The nanobody covers a largely helical patch near the N-terminus of SdhE, an FAD assembly factor from Thiohalophilus. Aromatic and positively charged side chains lie close together there, bordered by loops and a few acidic residues.

Target sequence: MTMLTDSTPEQSRIYWQCRRGMLELDLMLQPFVENHFTRLTQQQRDALATLLTYPDQQLLDYLLGYGVPHDKDVADVAEQIRNAAGT

Starting nanobody: QVQLQESGGGSVQAGGSLTLSCAASGYTSSTFAMGWFRQAPGKENEGVAAIFTSDGGTTYADSVKGRFTISRDNAKDTVYLRMNSLKPEDTAIYYCASMTYDPERYSYSDYWGQGTQVTVSS

The two are predicted to dock like this:
Amino acid sequence: MTMLTDSTPEQSRIYWQCRRGMLELDLMLQPFVENHFTRLTQQQRDALATLLTYPDQQLLDYLLGYGVPHDKDVADVAEQIRNAAGT
Amino acid sequence: QVQLQESGGGSVQAGGSLTLSCAASGYTSSTFAMGWFRQAPGKENEGVAAIFTSDGGTTYADSVKGRFTISRDNAKDTVYLRMNSLKPEDTAIYYCASMTYDPERYSYSDYWGQGTQVTVSS
Repeated sequence: MTMLTDSTPEQSRIYWQCRRGMLELDLMLQPFVENHFTRLTQQQRDALATLLTYPDQQLLDYLLGYGVPHDKDVADVAEQIRNAAGT
Repeated sequence: QVQLQESGGGSVQAGGSLTLSCAASGYTSSTFAMGWFRQAPGKENEGVAAIFTSDGGTTYADSVKGRFTISRDNAKDTVYLRMNSLKPEDTAIYYCASMTYDPERYSYSDYWGQGTQVTVSS
């Protein structure tokens, strides 16, 4: 069985980084990557990687809309994740 | 069922070394990543090191880079974490993780070990 037909090495690394151990983060981040990563531009993928470097509480605040990342591209991806989790 | 067998944890003085191992069964061809996470008392879970089957690439947390080395024995589906120059702040429960992908369902599944304690005294 081959590794993954729809998953690149880049997606696999991002997926690994979505394991935060905080239920709310895991439930927002993991489905987003599973369902949306392949449709993101490279600029959006880079912004997602940057977003995942934030500490868990700061990341959660951004995903819930309680703060806005300074970088516009990062802020846009945070909003996309929030919208996908909301419906 | 999920069978991740961890070993190698224990107590060591600062500056010492330990090697963790994690043997996986039942998921060899669908596994895309194996590695370790750790959780210290009062802290959040932290990814420590991972090895990816697609390109054999590795990643490390900044706090362990240069001191820890992850490796994989494909013949045994076993990963090893060699931990050198251990510090008291490396004290944590270390969890082995294995991640798989089901191409028919476009879905991911995570498998976790029970955790092994690593204690580094000064």

Residues are numbered sequentially along each chain, not by an antibody scheme. At the outset, the binder's A33, F37, A50, F52 and M99 surround the target's W16, while its D55 and D110 pair with the target's R13 and R19. Every structure and outcome here is a computed view of the interface, not a laboratory measurement.

## Step 1: M99F, Y108V and D110Q

In simulations of the complex, the M99F, Y108V and D110Q variant binds far less favorably than the starting design. These CDR3 swaps put a rigid ring against the target's Y15, W16 and R19, remove the hydroxyl group of a tyrosine bonded to its Q11, and neutralize the partner of its R19. The variant has no reliable placement, and any of these changes could be responsible.

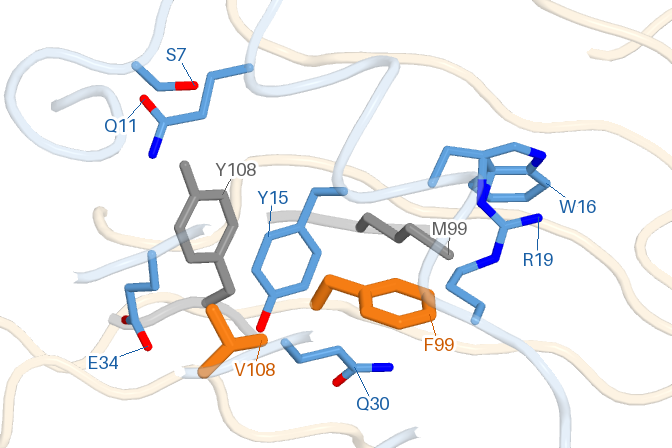
Y108V and M99F near the target's Q11, Y15, W16 and R19, with old side chains gray, new ones orange and target residues blue. Only one of the repeated predictions is pictured each time, with dashes for its possible hydrogen bonds; the text follows the consensus of the predictions, so the two can differ.

## Step 2: M99I

In silico, the M99I variant's affinity improves over the starting design, making it the current lead. Isoleucine meets the same target residues as methionine: Y15, W16 and R19. Its branched, less flexible side chain may fit them more snugly.

Other contacts shift too. The binder's T58 backbone gains a hydrogen bond to the target's R13, and its E44 gains one to the backbone of the target's D56. Meanwhile, binder D55 loses its salt bridge and Y108 leaves the target's Q11 and Y15.

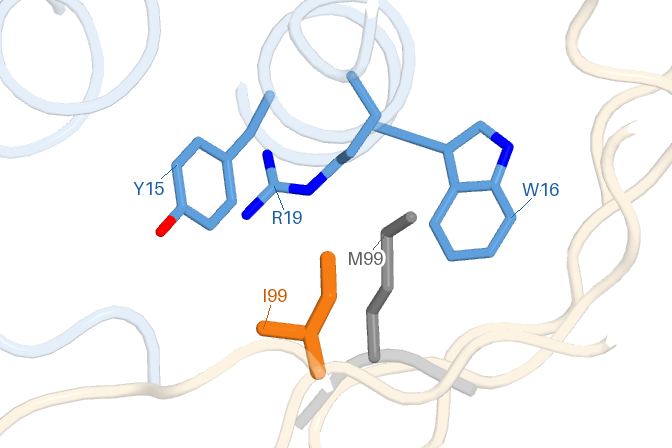
M99I beside the target's Y15, W16 and R19.

## Step 3: F52I, A97R and S107Q

F52I, A97R and S107Q, placed together in the current lead, shift predicted binding sharply for the worse. In CDR2, F52 lies across the target's S12, R13 and W16. In CDR3, A97 only grazes W16 and S107 has no lasting contact. Losing the ring is a plausible cause, but the variant's position is too uncertain to separate the effects.

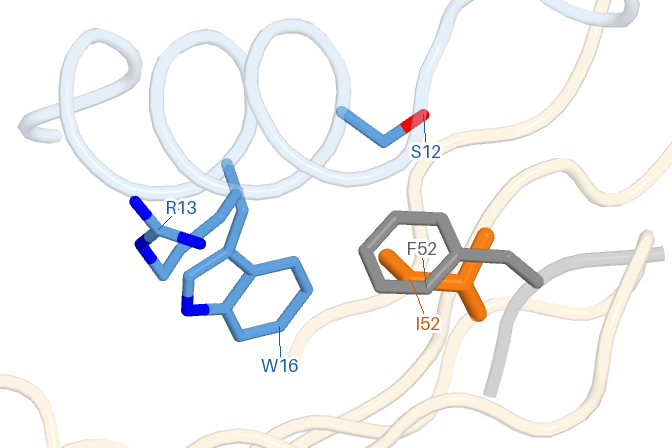
F52I beside the target's S12, R13 and W16.

## Step 4: Y106W

Simulations have the Y106W variant binding far less favorably than the current lead. This CDR3 tyrosine makes no steady contact with the target, yet with tryptophan the complex is no longer well defined. The contacts do not explain the loss.

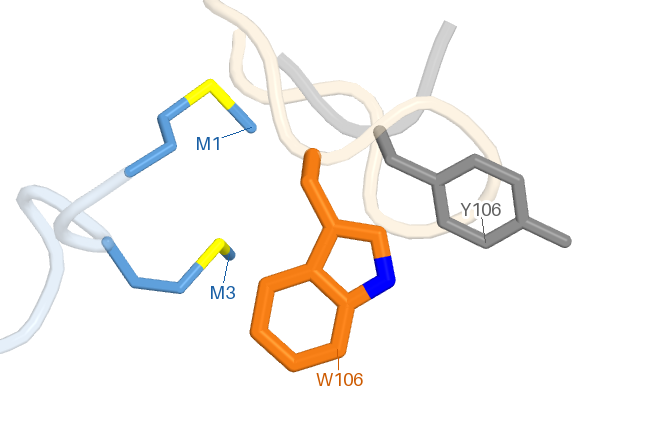
Y106W, overlaid on the earlier pose, with the target's M1 and M3.

## Step 5: A97R

The A97R variant's computed affinity falls far below that of the current lead. A small methyl group at the edge of the target's W16 becomes a long, charged side chain, and no dependable binding mode emerges. Arginine may be hard to accommodate in this particular arrangement of the interface.

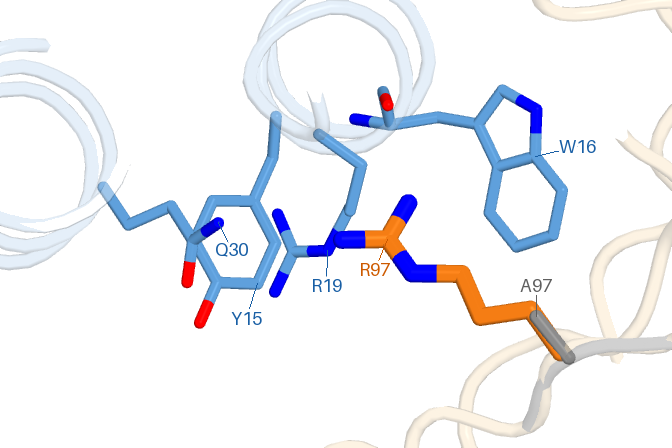
A97R, overlaid on the earlier pose, near the target's Y15, W16 and R19.

## Step 6: S107I and D110H

Introducing S107I and D110H into the current lead moves modelled binding strongly in the unfavorable direction. The binder's S107 has no regular partner, whereas D110 rests against the target's R19 and forms a salt bridge with it. Histidine cannot supply that negative charge, which may matter here, although the swaps are untested separately and the resulting pose is uncertain.

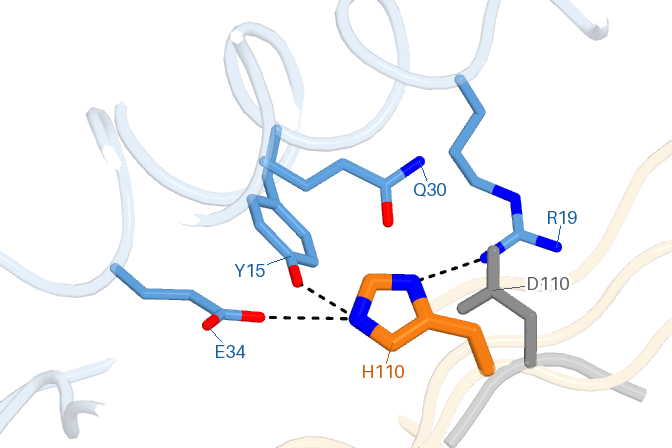
D110H near the target's Y15, R19 and E34.

## Step 7: S54G

In the simulated complex, the S54G variant binds much less favorably than the current lead. Neither residue at this CDR2 position holds a steady contact. Elsewhere, the binder's T58 and Y108 lose hydrogen bonds to the target's R13 and T5, and framework W112 leaves its R19, while Y108 picks up its E34. Glycine permits more backbone conformations, so the effect may be indirect.

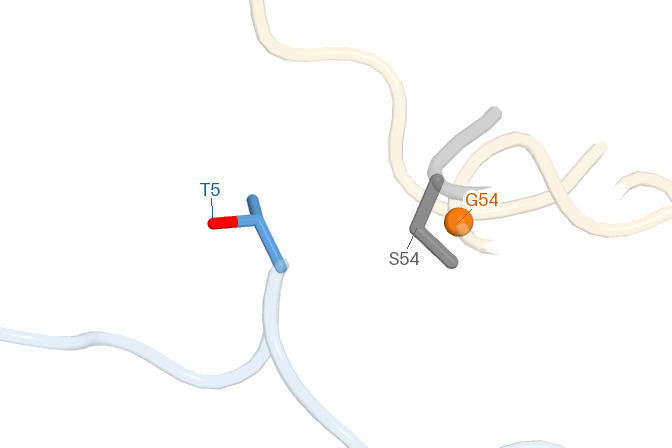
S54G shown with the target's T5.

## Step 8: F52I

In silico, the F52I variant's affinity declines steeply relative to the current lead, and its docking becomes uncertain. This isolates a swap from step 3 and shows that it is enough to cause a large predicted loss. Phenylalanine offers a broad, flat face to the target's S12, R13 and W16. Isoleucine is also hydrophobic, but probably lacks the shape and reach to cover them.

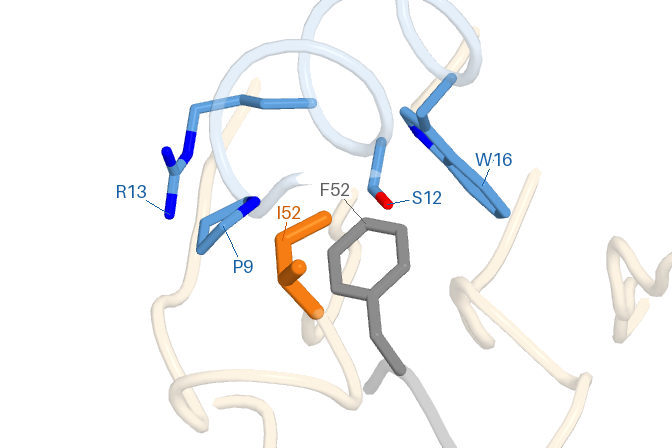
F52I with the target's P9, S12, R13 and W16.

## Step 9: F32K, E104R and Y106W

F32K, E104R and Y106W, added to the current lead, are predicted to weaken binding greatly. In CDR1, F32 contacts the target's L4 and S12, while the CDR3 residues have no consistent partners. The swaps add considerable positive charge and include Y106W, already unfavorable alone in this lead. Without a trustworthy pose, their contributions remain unresolved.

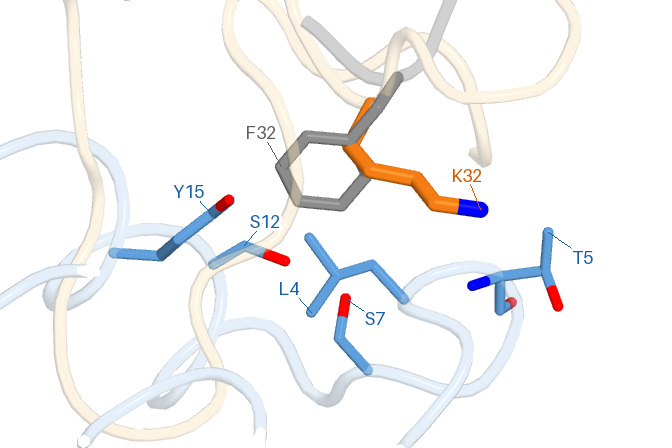
F32K, overlaid on the earlier pose, near the target's L4, S12 and Y15.

## Step 10: A33V, G35D and D110M

In simulations, the A33V, G35D and D110M variant binds far less favorably than the current lead and finds no convincing orientation. The binder's A33 touches the target's W16, and G35 lies at that ring's edge. Larger residues could crowd it, and aspartate could bury a charge. Methionine also removes the salt bridge to the target's R19, so several explanations are possible.

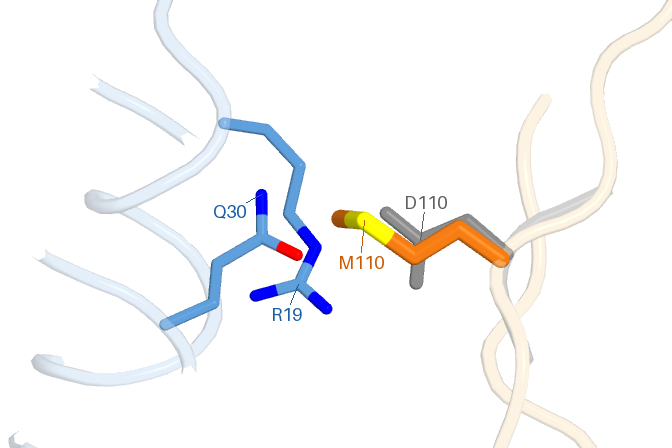
D110M, overlaid on the earlier pose, near the target's R19 and Q30.

## Step 11: A50L, Y101W and Y108F

Modelled affinity for the A50L, Y101W and Y108F variant drops far below the current lead's. In the lead, A50 sits against the target's W16, Y101 touches its M3, and Y108 contacts its L4 and hydrogen-bonds to its T5 backbone. Leucine may crowd W16, and phenylalanine lacks tyrosine's hydroxyl group, but the complex is too poorly defined to single out a cause.

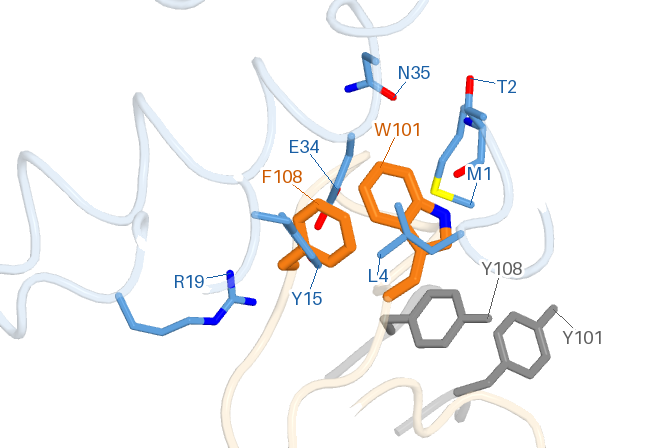
Y108F and Y101W, overlaid on the earlier pose, near the target's M1, L4, Y15 and E34.

## Step 12: F32K, S54G and S107Q

F32K, S54G and S107Q, placed in the current lead, shift predicted binding favorably, and all are carried forward. Lysine trades contacts with the target's L4 and S12 for a salt bridge to its D6. The longer Q107 reaches the target's E34, while G54 stays out of contact.

The binder's D55 regains its salt bridge to the target's R13 as T58 and T59 let go, and Y101 settles against the target's D6 and S7. Each swap has appeared in an unfavorable variant, so the gain belongs to the combination, perhaps through this rearrangement.

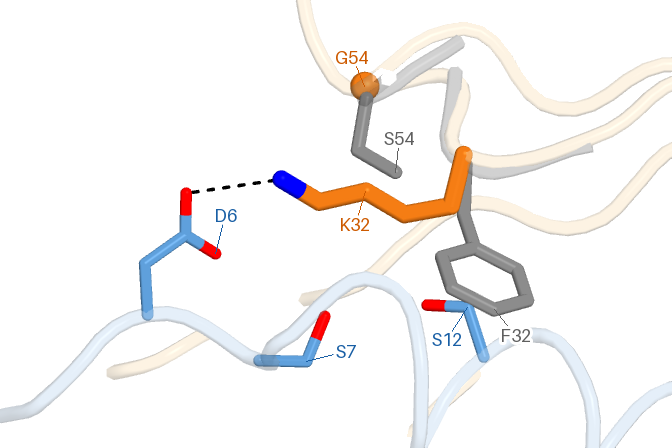
F32K and S54G with the target's D6, S7 and S12, the old binder overlaid on the new pose.

## Step 13: D55N and G57N

The simulated D55N and G57N variant binds much less favorably than the current lead, with no clear placement. Both CDR2 positions face the target's R13: D55 forms a salt bridge and G57 brushes it. Asparagine removes the charge at one and adds bulk at the other. Either could matter, especially as step 2 shows that losing this salt bridge need not be costly.

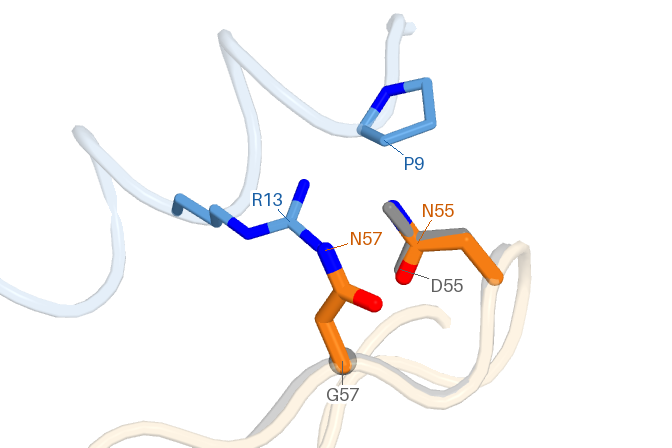
G57N and D55N, overlaid on the earlier pose, near the target's P9 and R13.

## Step 14: A97R and Y106W

In silico, the A97R and Y106W variant's affinity improves over the current lead, and both swaps are kept. Where alanine only skimmed the target's W16 and R19, arginine lies against both and hydrogen-bonds to the W16 backbone. W106 merely brushes the target's E34. The binder's F37 and D110 lose contact with R19, salt bridge included.

Each swap was strongly unfavorable alone in the earlier lead. The changes from step 12 may have made room for arginine, or these swaps may depend on each other. R97 makes the visible new contacts, but its contribution is not isolated.

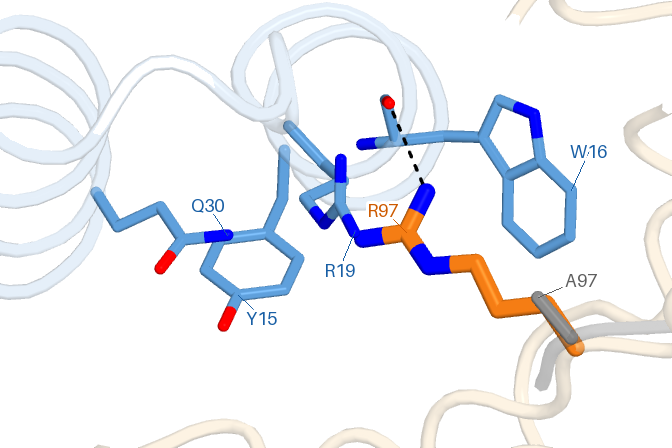
A97R beside the target's Y15, W16 and R19.

## Step 15: Y108I

Y108I, introduced into the current lead, shifts computed binding sharply for the worse and leaves the pose unresolved. By now the binder's Y108 nestles among the target's S7, Q11, S12 and Y15, hydrogen-bonding to both serines, while its backbone bonds to the target's E34. Isoleucine has neither the ring nor the hydroxyl group, which probably explains the loss. The earlier valine and phenylalanine variants agree, although both carried other swaps.

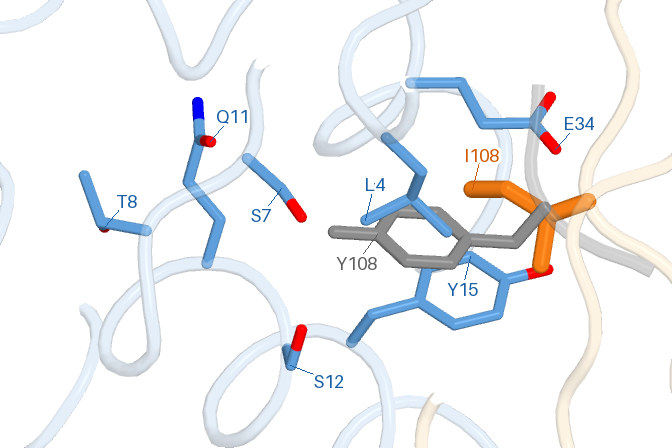
Y108I among the target's S7, Q11, S12, Y15 and E34.

## Step 16: G35E

In simulations, the G35E variant binds far less favorably than the current lead and has no reliable orientation. Glycine leaves space beside the target's W16. Glutamate probably crowds the ring or buries a charge against it, consistent with the G35D variant in step 10.

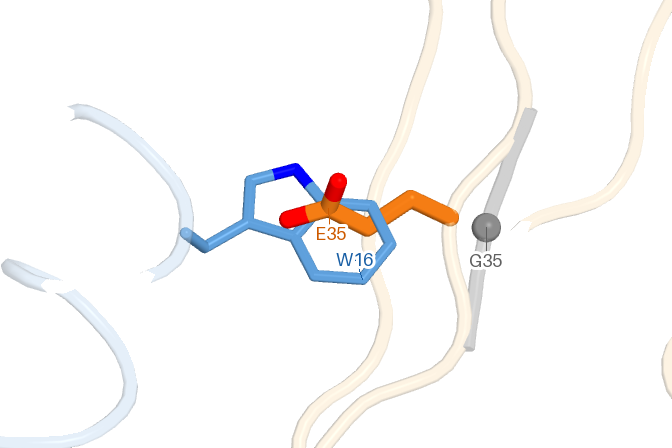
G35E, overlaid on the earlier pose, beside the target's W16.

## What the target favors

The best design comes from step 14 and carries F32K, S54G, A97R, M99I, Y106W and S107Q. Its interface is modelled with confidence, and its predicted binding is far better than the starting design's.

Final nanobody: QVQLQESGGGSVQAGGSLTLSCAASGYTSSTKAMGWFRQAPGKENEGVAAIFTGDGGTTYADSVKGRFTISRDNAKDTVYLRMNSLKPEDTAIYYCRSITYDPERWQYSDYWGQGTQVTVSS

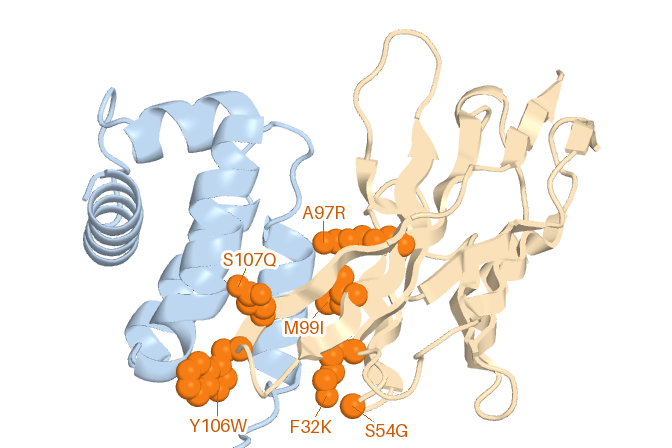
The final complex, with the target pale blue, the binder pale orange and side chains that differ from the start as orange spheres.

The predictions favor a close-fitting pocket around the target's W16: small binder residues at 33, 35 and 50, aromatic rings at 37 and 52, and isoleucine at 99. In the final context, arginine at 97 adds a backbone hydrogen bond. Tyrosine at 108 supplies both a ring and a polar tip for the target's S7, Q11, S12 and Y15. Around this core, the favored design pairs binder K32 with target D6 and binder D55 with target R13, and places binder Q107 against target E34.

The predictions argue against replacing the rings at 52 or 108 with isoleucine, or putting an acidic side chain at 35. Variants that enlarge 33 or 50 or replace D110, which finally hydrogen-bonds to the target's Y15, also fare poorly, though only in combinations. S54G, A97R and Y106W are disfavored alone in an earlier lead and are best treated as suitable only alongside their companion swaps.